# Side-chain swaps in a nanobody against an acetolactate synthase small subunit

The target was the acetolactate synthase small subunit from Bacteroidota, possibly a single domain of it.

Target sequence: MKEKRFKLSVFTENMPGMLSRITIIFTRRKINIESLNVSESEVKGISRFKIVVHTSEEQIIKITKQLEKQVDVLKANYYSESDMLLQGLEGTKFSKNTIN

Starting nanobody (both chains numbered sequentially): QVQLQESGGGLVQPGGSLRLSCAASGTGARIAIAGWYRQAPGKERELVASIIVKGETDYAESVEGRFTISRDNVKNTLYLQMNSLKPEDTAMYYCRDELTESWGQGTQVTVSS

This is the structural model for those sequences.
Amino acid sequence: MKEKRFKLSVFTENMPGMLSRITIIFTRRKINIESLNVSESEVKGISRFKIVVHTSEEQIIKITKQLEKQVDVLKANYYSESDMLLQGLEGTKFSKNTIN
Amino acid sequence: QVQLQESGGGLVQPGGSLRLSCAASGTGARIAIAGWYRQAPGKERELVASIIVKGETDYAESVEGRFTISRDNVKNTLYLQMNSLKPEDTAMYYCRDELTESWGQGTQVTVSS
Repeated sequence: MKEKRFKLSVFTENMPGMLSRITIIFTRRKINIESLNVSESEVKGISRFKIVVHTSEEQIIKITKQLEKQVDVLKANYYSESDMLLQGLEGTKFSKNTIN
Repeated sequence: QVQLQESGGGLVQPGGSLRLSCAASGTGARIAIAGWYRQAPGKERELVASIIVKGETDYAESVEGRFTISRDNVKNTLYLQMNSLKPEDTAMYYCRDELTESWGQGTQVTVSS
């Protein structure tokens, strides 16, 4: 299987223990998290997890579906490395590189 | 994938009103958590109003009391009622579906005497 770098954007309600509940999904699949950033989104009460992993597309699809089954996970989105470059999701100014 | 289309912008005199609309379509096009953003020339895009699943709203201080965000869950449409418009409200206005991270293409609002 071909592995790629993916960025996940996971939105949750602000609940205790969300970090542990999210990261265990990766641990159980033996997938290393290359980076993880947690911040409050621009909308109050909603947290956003930015998670970068290197895995197969088959695995990222399963992970996003599993994340969305968790209580208090509102949505999980994933983007490939090429999508990140086109959409400016690598932490540069988002408006200049966003494709919608 | 969600597609968002804004409408309702235009030219208006100070003190006037406009109502912006944002129609959502596509897979996952249930607007649950959304916002209106604006970007004036040479400025960064800023959040002006947001609404969450339970209908709780929040506003930037500069627009509070003048703008009202609302949502029609049947039509899957987000609205921004803008009253008492000022020249400093001049900007391109965008809607965003916060959960899918989708943006509309924007609608221009120009407030000029």

All structures and binding outcomes here were computed, and none was measured.

## 1. Ser50 to Pro

Swapping Ser50 to Pro in the nanobody's CDR2 was expected to hurt binding relative to the starting design, which served as the first template. The serine had only grazed the target's Val43, yet the proline variant could not be placed reliably on the target. Proline restricts the backbone and has no amide hydrogen, so it may have disturbed the nanobody's local structure.

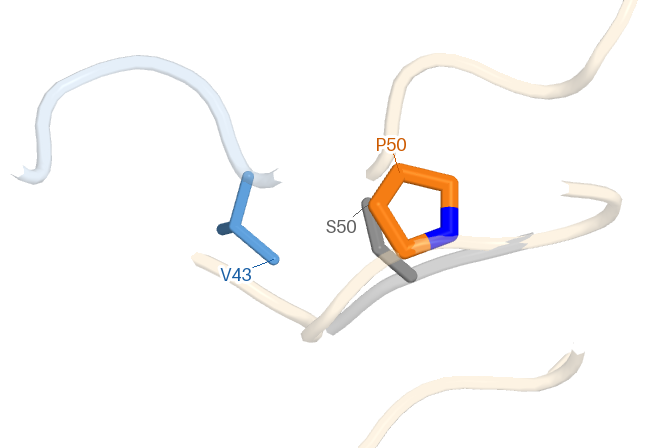
Ser50 to Pro beside the target's Val43, with the variant laid onto the earlier pose, the old side chain in gray, the new one in orange and target residues in blue. Dashes in these pictures mark polar contacts in a single prediction; the text counts only contacts that most of the models share.

## 2. Glu98 to Asp

With Glu98 to Asp in CDR3, predicted affinity decreased. The glutamate had rested against the target's Val43, and the aspartate variant had no dependable binding position. Aspartate keeps the charge but is one methylene shorter, which probably left less nonpolar surface to offer the valine.

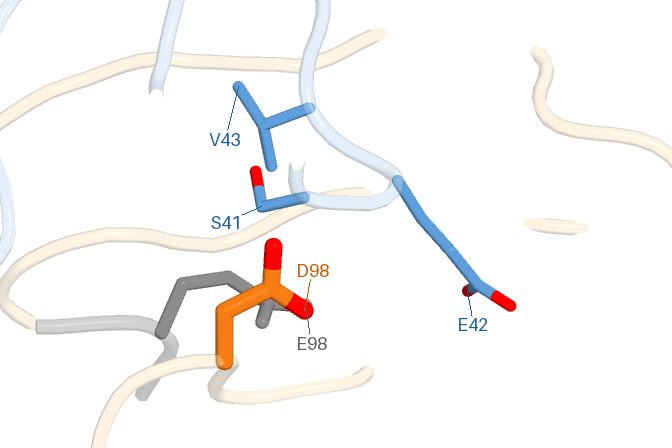
Glu98 to Asp near the target's Ser41, Glu42 and Val43.

## 3. Ile33 to Trp and Glu101 to Arg

This trial combined Ile33 to Trp in CDR1 with Glu101 to Arg in CDR3, and it scored below the template. Ile33 had lain against the target's Val43 and Ile46. Glu101 had formed hydrogen bonds to the target's Ser9, Asn77 and Tyr79, leaned on Phe11 and made a salt bridge with Arg48.

The variant's placement was uncertain. Tryptophan may have been too bulky, and arginine may have been repelled by Arg48, but the two effects could not be separated.

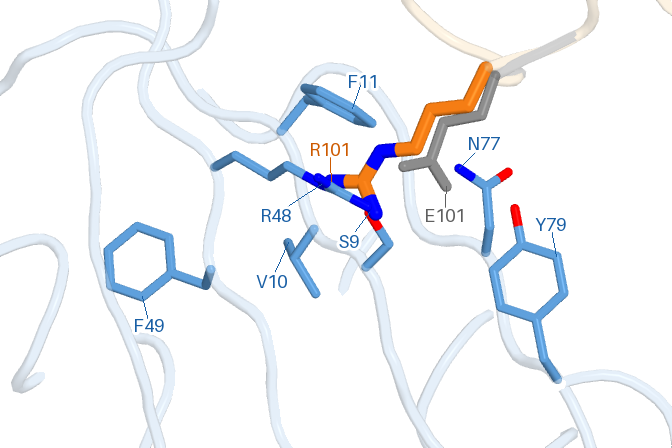
Glu101 to Arg, laid onto the earlier pose, among target residues including Ser9, Phe11, Arg48, Asn77 and Tyr79.

## 4. Glu101 to Asp

The nanobody with Glu101 to Asp was predicted to bind worse. The negative charge remained, but no trustworthy complex emerged. The shorter side chain probably could not reach the target's Arg48 while also meeting Ser9, Asn77 and Tyr79, which suggested that charge alone was not enough.

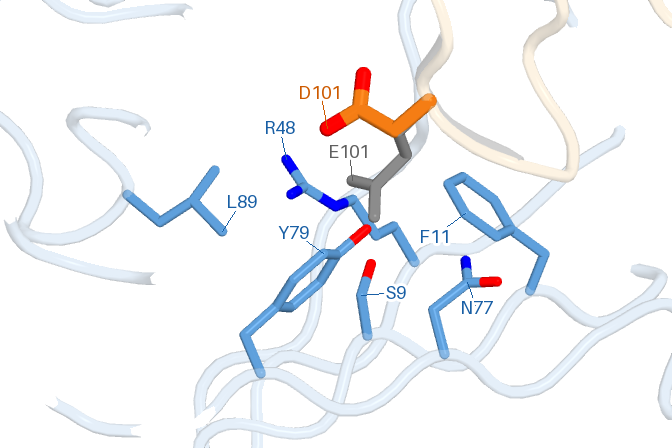
Glu101 to Asp, laid onto the earlier pose, with the target's Ser9, Phe11, Arg48, Asn77, Tyr79 and Leu89.

## 5. Ile33 to Met

Ile33 to Met lowered the predicted affinity. Where isoleucine had met the target's Val43 and Ile46, methionine left the binding position unresolved. Both residues are hydrophobic, so shape was the likelier issue: methionine is long and flexible, whereas isoleucine branches at the beta carbon and holds its bulk near the backbone.

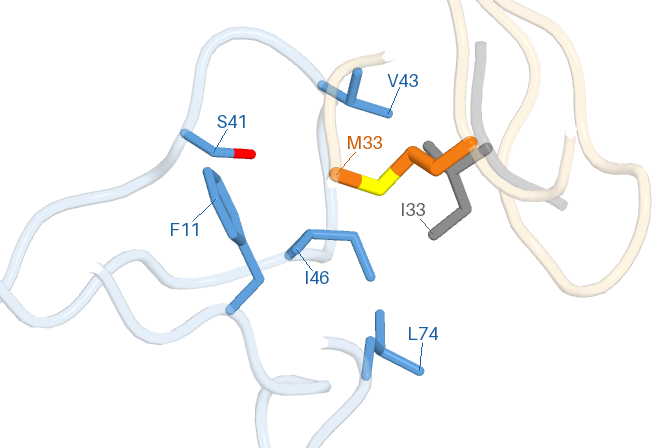
Ile33 to Met with the target's Phe11, Ser41, Val43, Ile46 and Leu74.

## 6. Glu101 to Gln

The Glu101 to Gln swap scored below the template, and the model found no convincing way to dock it. Glutamine has the reach of glutamate and can still form hydrogen bonds, but it cannot make a salt bridge with the target's Arg48. Taken with the aspartate trial, this suggested that the site needed both length and negative charge.

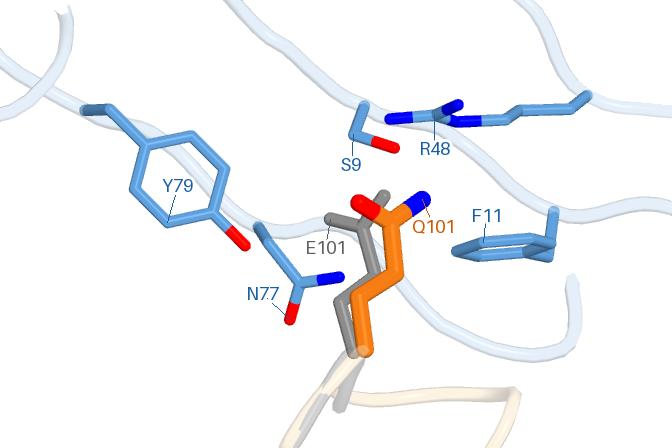
Glu101 to Gln, laid onto the earlier pose, facing the target's Ser9, Phe11, Arg48, Asn77 and Tyr79.

## 7. Glu101 to Phe

Changing Glu101 to Phe was expected to hurt. An aromatic ring could in principle stack with the target's Phe11 or Tyr79, but the variant had no well-defined position on the target. Phenylalanine can replace neither the glutamate's hydrogen bonds nor its salt bridge, the likely reason it did not suit this largely polar site.

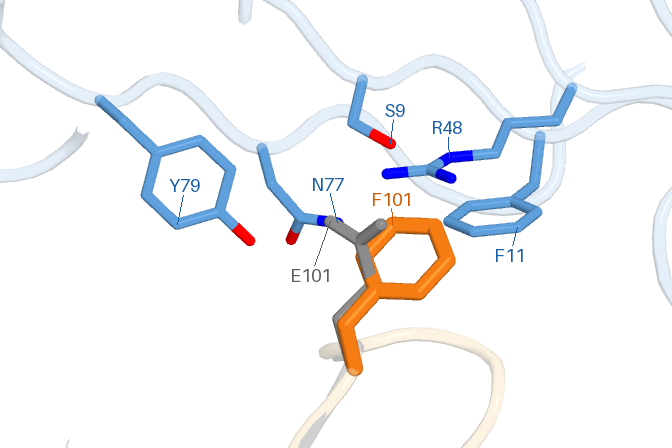
Glu101 to Phe, laid onto the earlier pose, next to the target's Ser9, Phe11, Arg48, Asn77 and Tyr79.

## 8. Ser50 to Leu

Predicted affinity fell with Ser50 to Leu. A hydrophobic side chain might have built on the serine's faint contact with the target's Val43, but the complex became uncertain instead. Leucine may have extended too far for the space available.

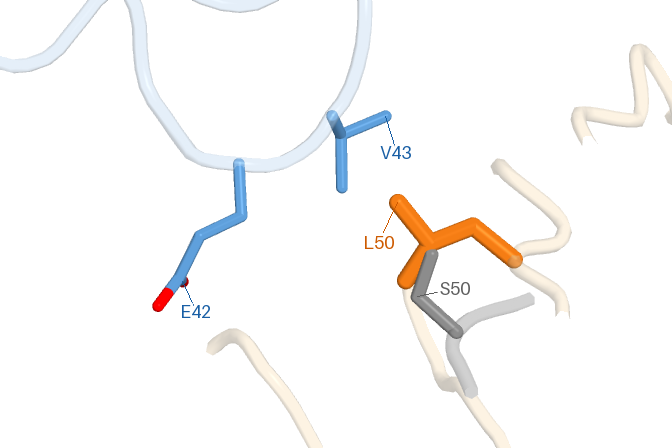
Ser50 to Leu near the target's Glu42 and Val43.

## 9. Ile33 to Ala and Glu101 to Arg

Made together, Ile33 to Ala and Glu101 to Arg were predicted to worsen binding, and the variant could not be docked with any certainty. Alanine removed most of the side chain that had met the target's Val43 and Ile46, while arginine reversed the charge that had paired with Arg48. Either could have been responsible, since neither was tried alone. The starting design was still the template.

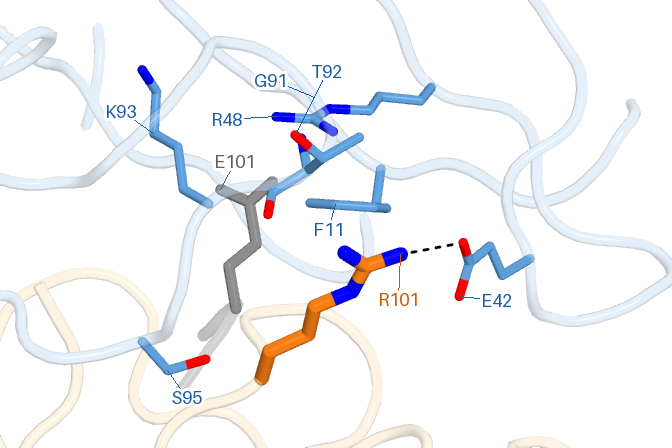
Glu101 to Arg with target residues including Phe11, Glu42, Arg48 and Lys93.

## 10. Ile33 to Val

Ile33 to Val was predicted to bind better, and this variant became the template. Valine kept the contacts with the target's Val43 and Ile46. The nanobody shifted on the target, and its Ser50 now sat properly against Val43. Losing a methyl group while keeping the beta branch may have let the two surfaces settle closer together.

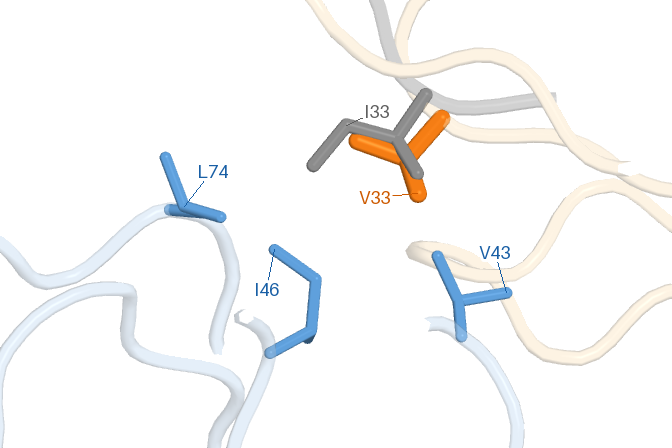
Ile33 to Val with the target's Val43, Ile46 and Leu74.

## 11. Ser50 to Thr

Ser50 to Thr scored about level with the template and was not carried forward. Threonine touched the target's Val43 as serine had. The pose moved, and a hydrogen bond that the template's framework residue Tyr37 made to the target's Glu42 was lost. Any benefit from the added methyl group may have been offset by that loss.

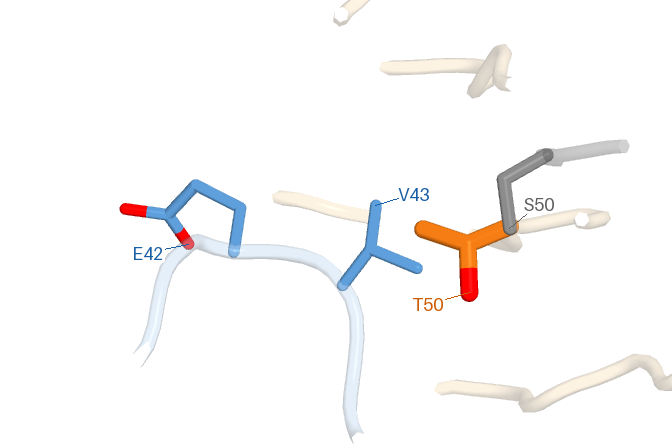
Ser50 to Thr beside the target's Glu42 and Val43.

## 12. Arg96 to Phe

Swapping Arg96 to Phe in CDR3 sharply decreased the predicted affinity and left no credible pose. Arg96 had made no consistent contact with the target, so the contacts did not explain the result. The arginine may have supported the shape of CDR3, or supplied useful positive charge toward the target's Glu42.

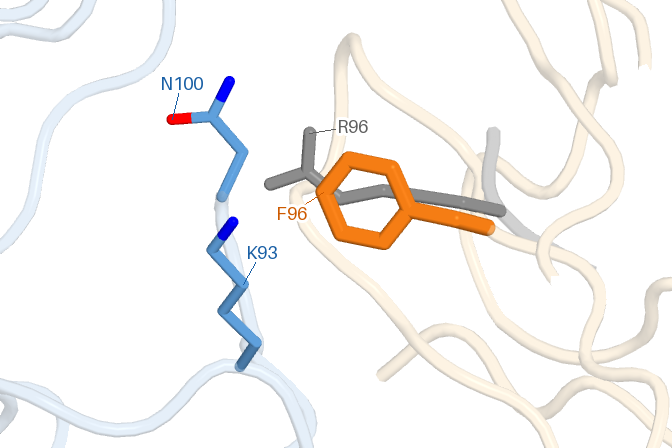
Arg96 to Phe with the target's Lys93 and Asn100.

## 13. Thr100 to Asn

The CDR3 swap Thr100 to Asn was expected to help, and it was kept in the template. Threonine had only brushed the target's Lys75, Asn77 and Tyr79, whereas asparagine formed a hydrogen bond to Lys75. Its amide extends farther than threonine's hydroxyl, which probably turned a loose approach into a specific interaction.

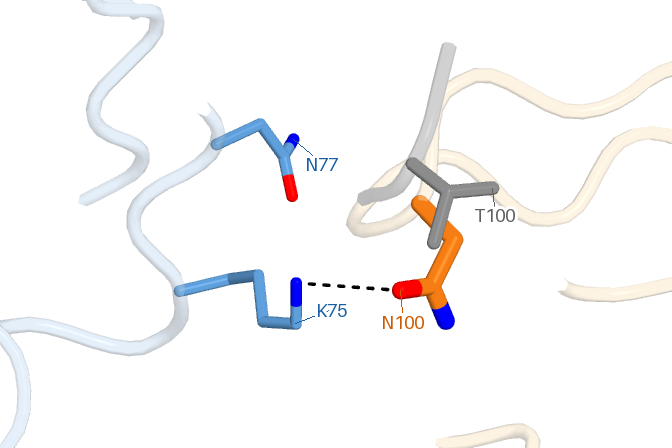
Thr100 to Asn next to the target's Lys75 and Asn77.

## 14. Ser50 to Val and Glu98 to Val

With Ser50 to Val and Glu98 to Val together, predicted affinity increased, and both swaps entered the template. Val50 kept the contact with the target's Val43, and Val98 lay against both Glu42 and Val43. The nanobody's Arg96 gained a salt bridge with Glu42, while its framework Leu47 lost contact with that residue.

The valines plausibly gave the target's Val43 more hydrophobic surroundings, and removing the charge of Glu98 may have eased the pairing of Arg96 with Glu42. Neither swap was tested alone, so the gain belonged to the pair.

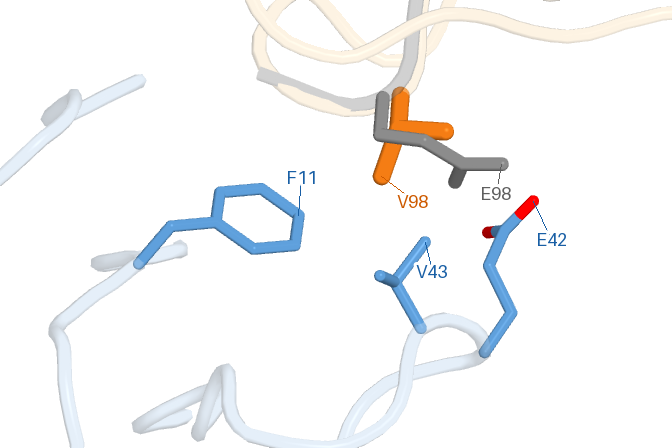
Glu98 to Val with the target's Phe11, Glu42 and Val43.

## 15. Leu99 to Phe

Leu99 to Phe in CDR3 scored far below the template. Leucine had nestled against the target's Phe11, Leu74 and Lys75, with a backbone hydrogen bond to Asn77. In a shifted pose, phenylalanine left Leu74 and spread across Ser9, Val10, Phe11, Lys75, Ala76 and Asn77, and the backbone hydrogen bond moved to Arg48.

The nanobody's Gly28 and Arg30 gained backbone hydrogen bonds to Lys75, and its Ala32 also touched that residue. However, Val33 lost the target's Ile46, Asn100 lost its bond to Lys75, and Glu101 lost its bond to Ser9. The ring apparently did not fit the leucine's site, and the new contacts did not make up for those displaced.

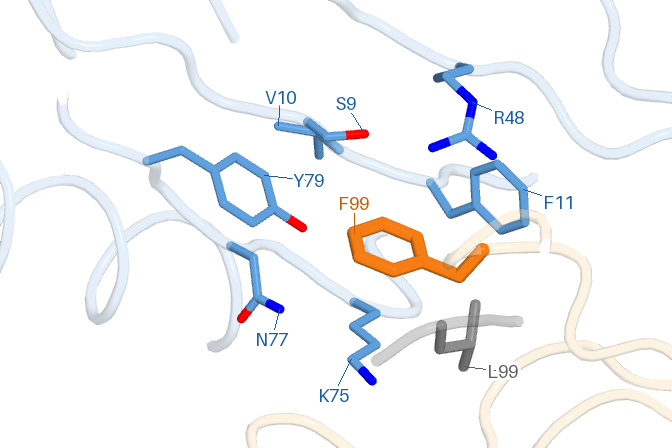
Leu99 to Phe among target residues including Ser9, Phe11, Arg48, Lys75 and Asn77.

## 16. Val33 to Glu

The Val33 to Glu variant was predicted to bind much worse. The pose changed, and glutamate kept contact with the target's Ile46 but not with Val43. These hydrophobic side chains offer a carboxylate no partner, so holding a charge against them was probably costly.

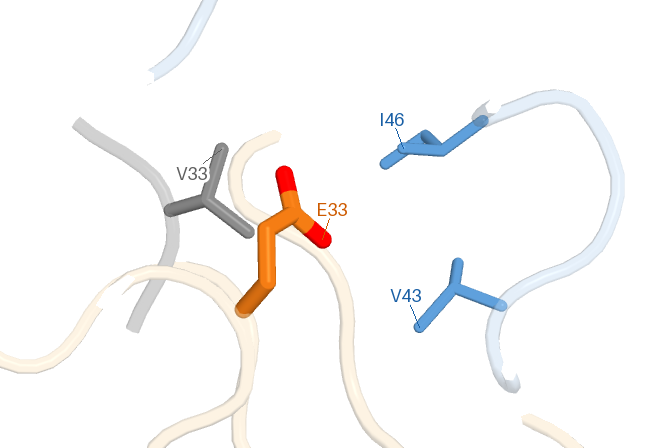
Val33 to Glu beside the target's Val43 and Ile46.

## 17. Leu99 to Arg

Leu99 to Arg was expected to hurt badly, and no reliable complex was found. The swap put a long, positively charged side chain where leucine had met the target's nonpolar Phe11 and Leu74. Repulsion from the target's Lys75 may have added to the mismatch.

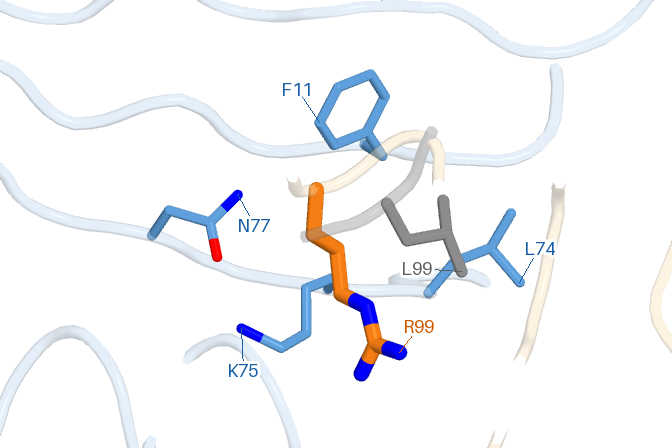
Leu99 to Arg, laid onto the earlier pose, with the target's Phe11, Leu74, Lys75 and Asn77.

## 18. Leu99 to Val

Predicted affinity dropped steeply with Leu99 to Val. Valine still touched the target's Phe11, Leu74 and Lys75 and kept the backbone hydrogen bond to Asn77, so no lost partner accounted for the drop. The shorter side chain may have filled the site less completely while meeting the same residues.

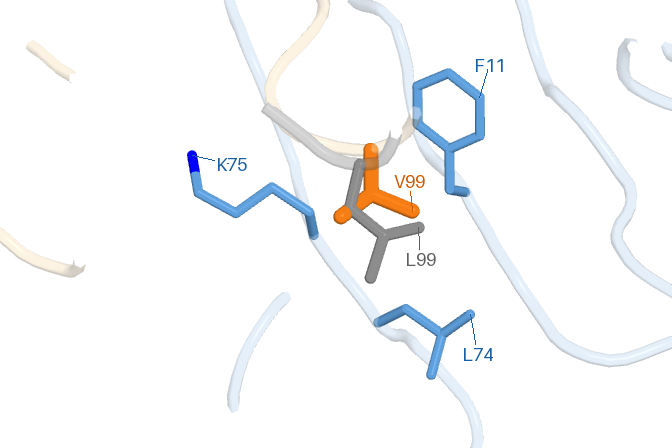
Leu99 to Val, with the old binder laid onto the new pose, near the target's Phe11, Leu74 and Lys75.

## 19. Leu99 to Pro

Replacing Leu99 with Pro gave a variant that scored far below the template and had no settled position on the target. Proline lacks leucine's reach toward the target's Phe11 and Leu74. Its ring may also have bent CDR3 and disrupted the backbone hydrogen bond to Asn77.

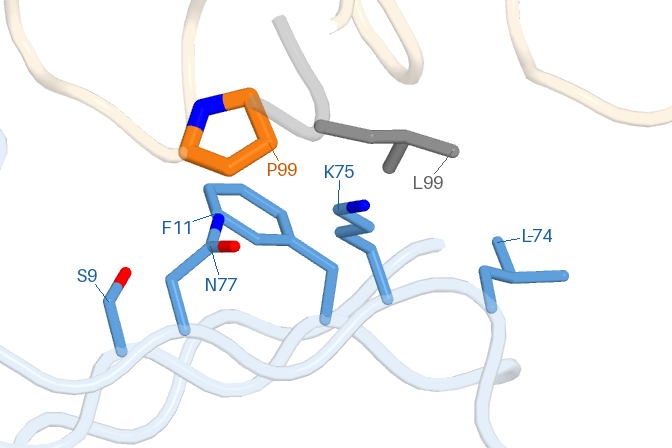
Leu99 to Pro with the target's Ser9, Phe11, Leu74, Lys75 and Asn77.

## The final design

The best design was the template from trial 14, carrying Ile33 to Val, Ser50 to Val, Glu98 to Val and Thr100 to Asn. It was predicted to bind far better than the starting nanobody, and its interface was modelled with confidence.

Final sequence: QVQLQESGGGLVQPGGSLRLSCAASGTGARIAVAGWYRQAPGKERELVAVIIVKGETDYAESVEGRFTISRDNVKNTLYLQMNSLKPEDTAMYYCRDVLNESWGQGTQVTVSS

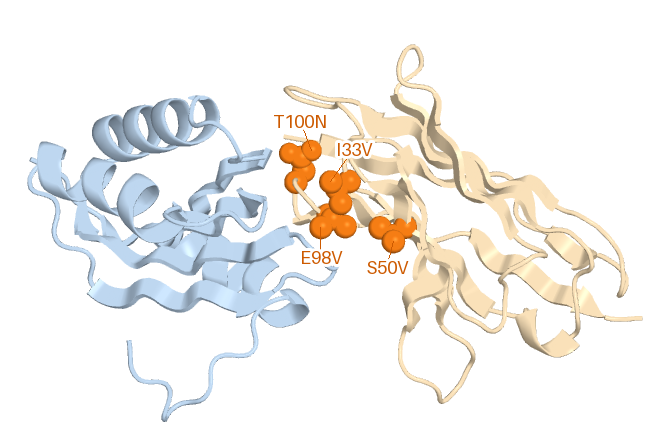
The whole final complex, with the target in pale blue, the nanobody in pale orange and the side chains that differ from the start as orange spheres.

## What the predictions favored for this target

On the target's strands, the predictions favored leaving two CDR3 residues as they were. Leu99 fitted against Phe11, Leu74 and Lys75 and bonded through its backbone to Asn77, and aromatic, shorter, charged and proline replacements were all predicted to bind much worse. Glu101 supplied the reach and negative charge to pair with Arg48 and form hydrogen bonds to Ser9, Asn77 and Tyr79, while resting against Phe11 and Tyr79. Shortening it, neutralizing it or making it aromatic was expected to hurt. Between these two residues, asparagine at position 100 was favored as a hydrogen-bond partner for the target's Lys75.

Around the target's loop residue Val43 and nearby Ile46, the predictions favored compact, beta-branched hydrophobic side chains: valine at nanobody position 33, and valines at 50 and 98 as a pair. The swaps to avoid there were methionine or glutamate at 33, leucine or proline at 50, and aspartate at 98.

The target's Glu42 was best served by the nanobody's Tyr37 as a hydrogen-bond partner and Arg96 as a salt-bridge partner. The predictions favored keeping that arginine even before it made a steady contact with the target.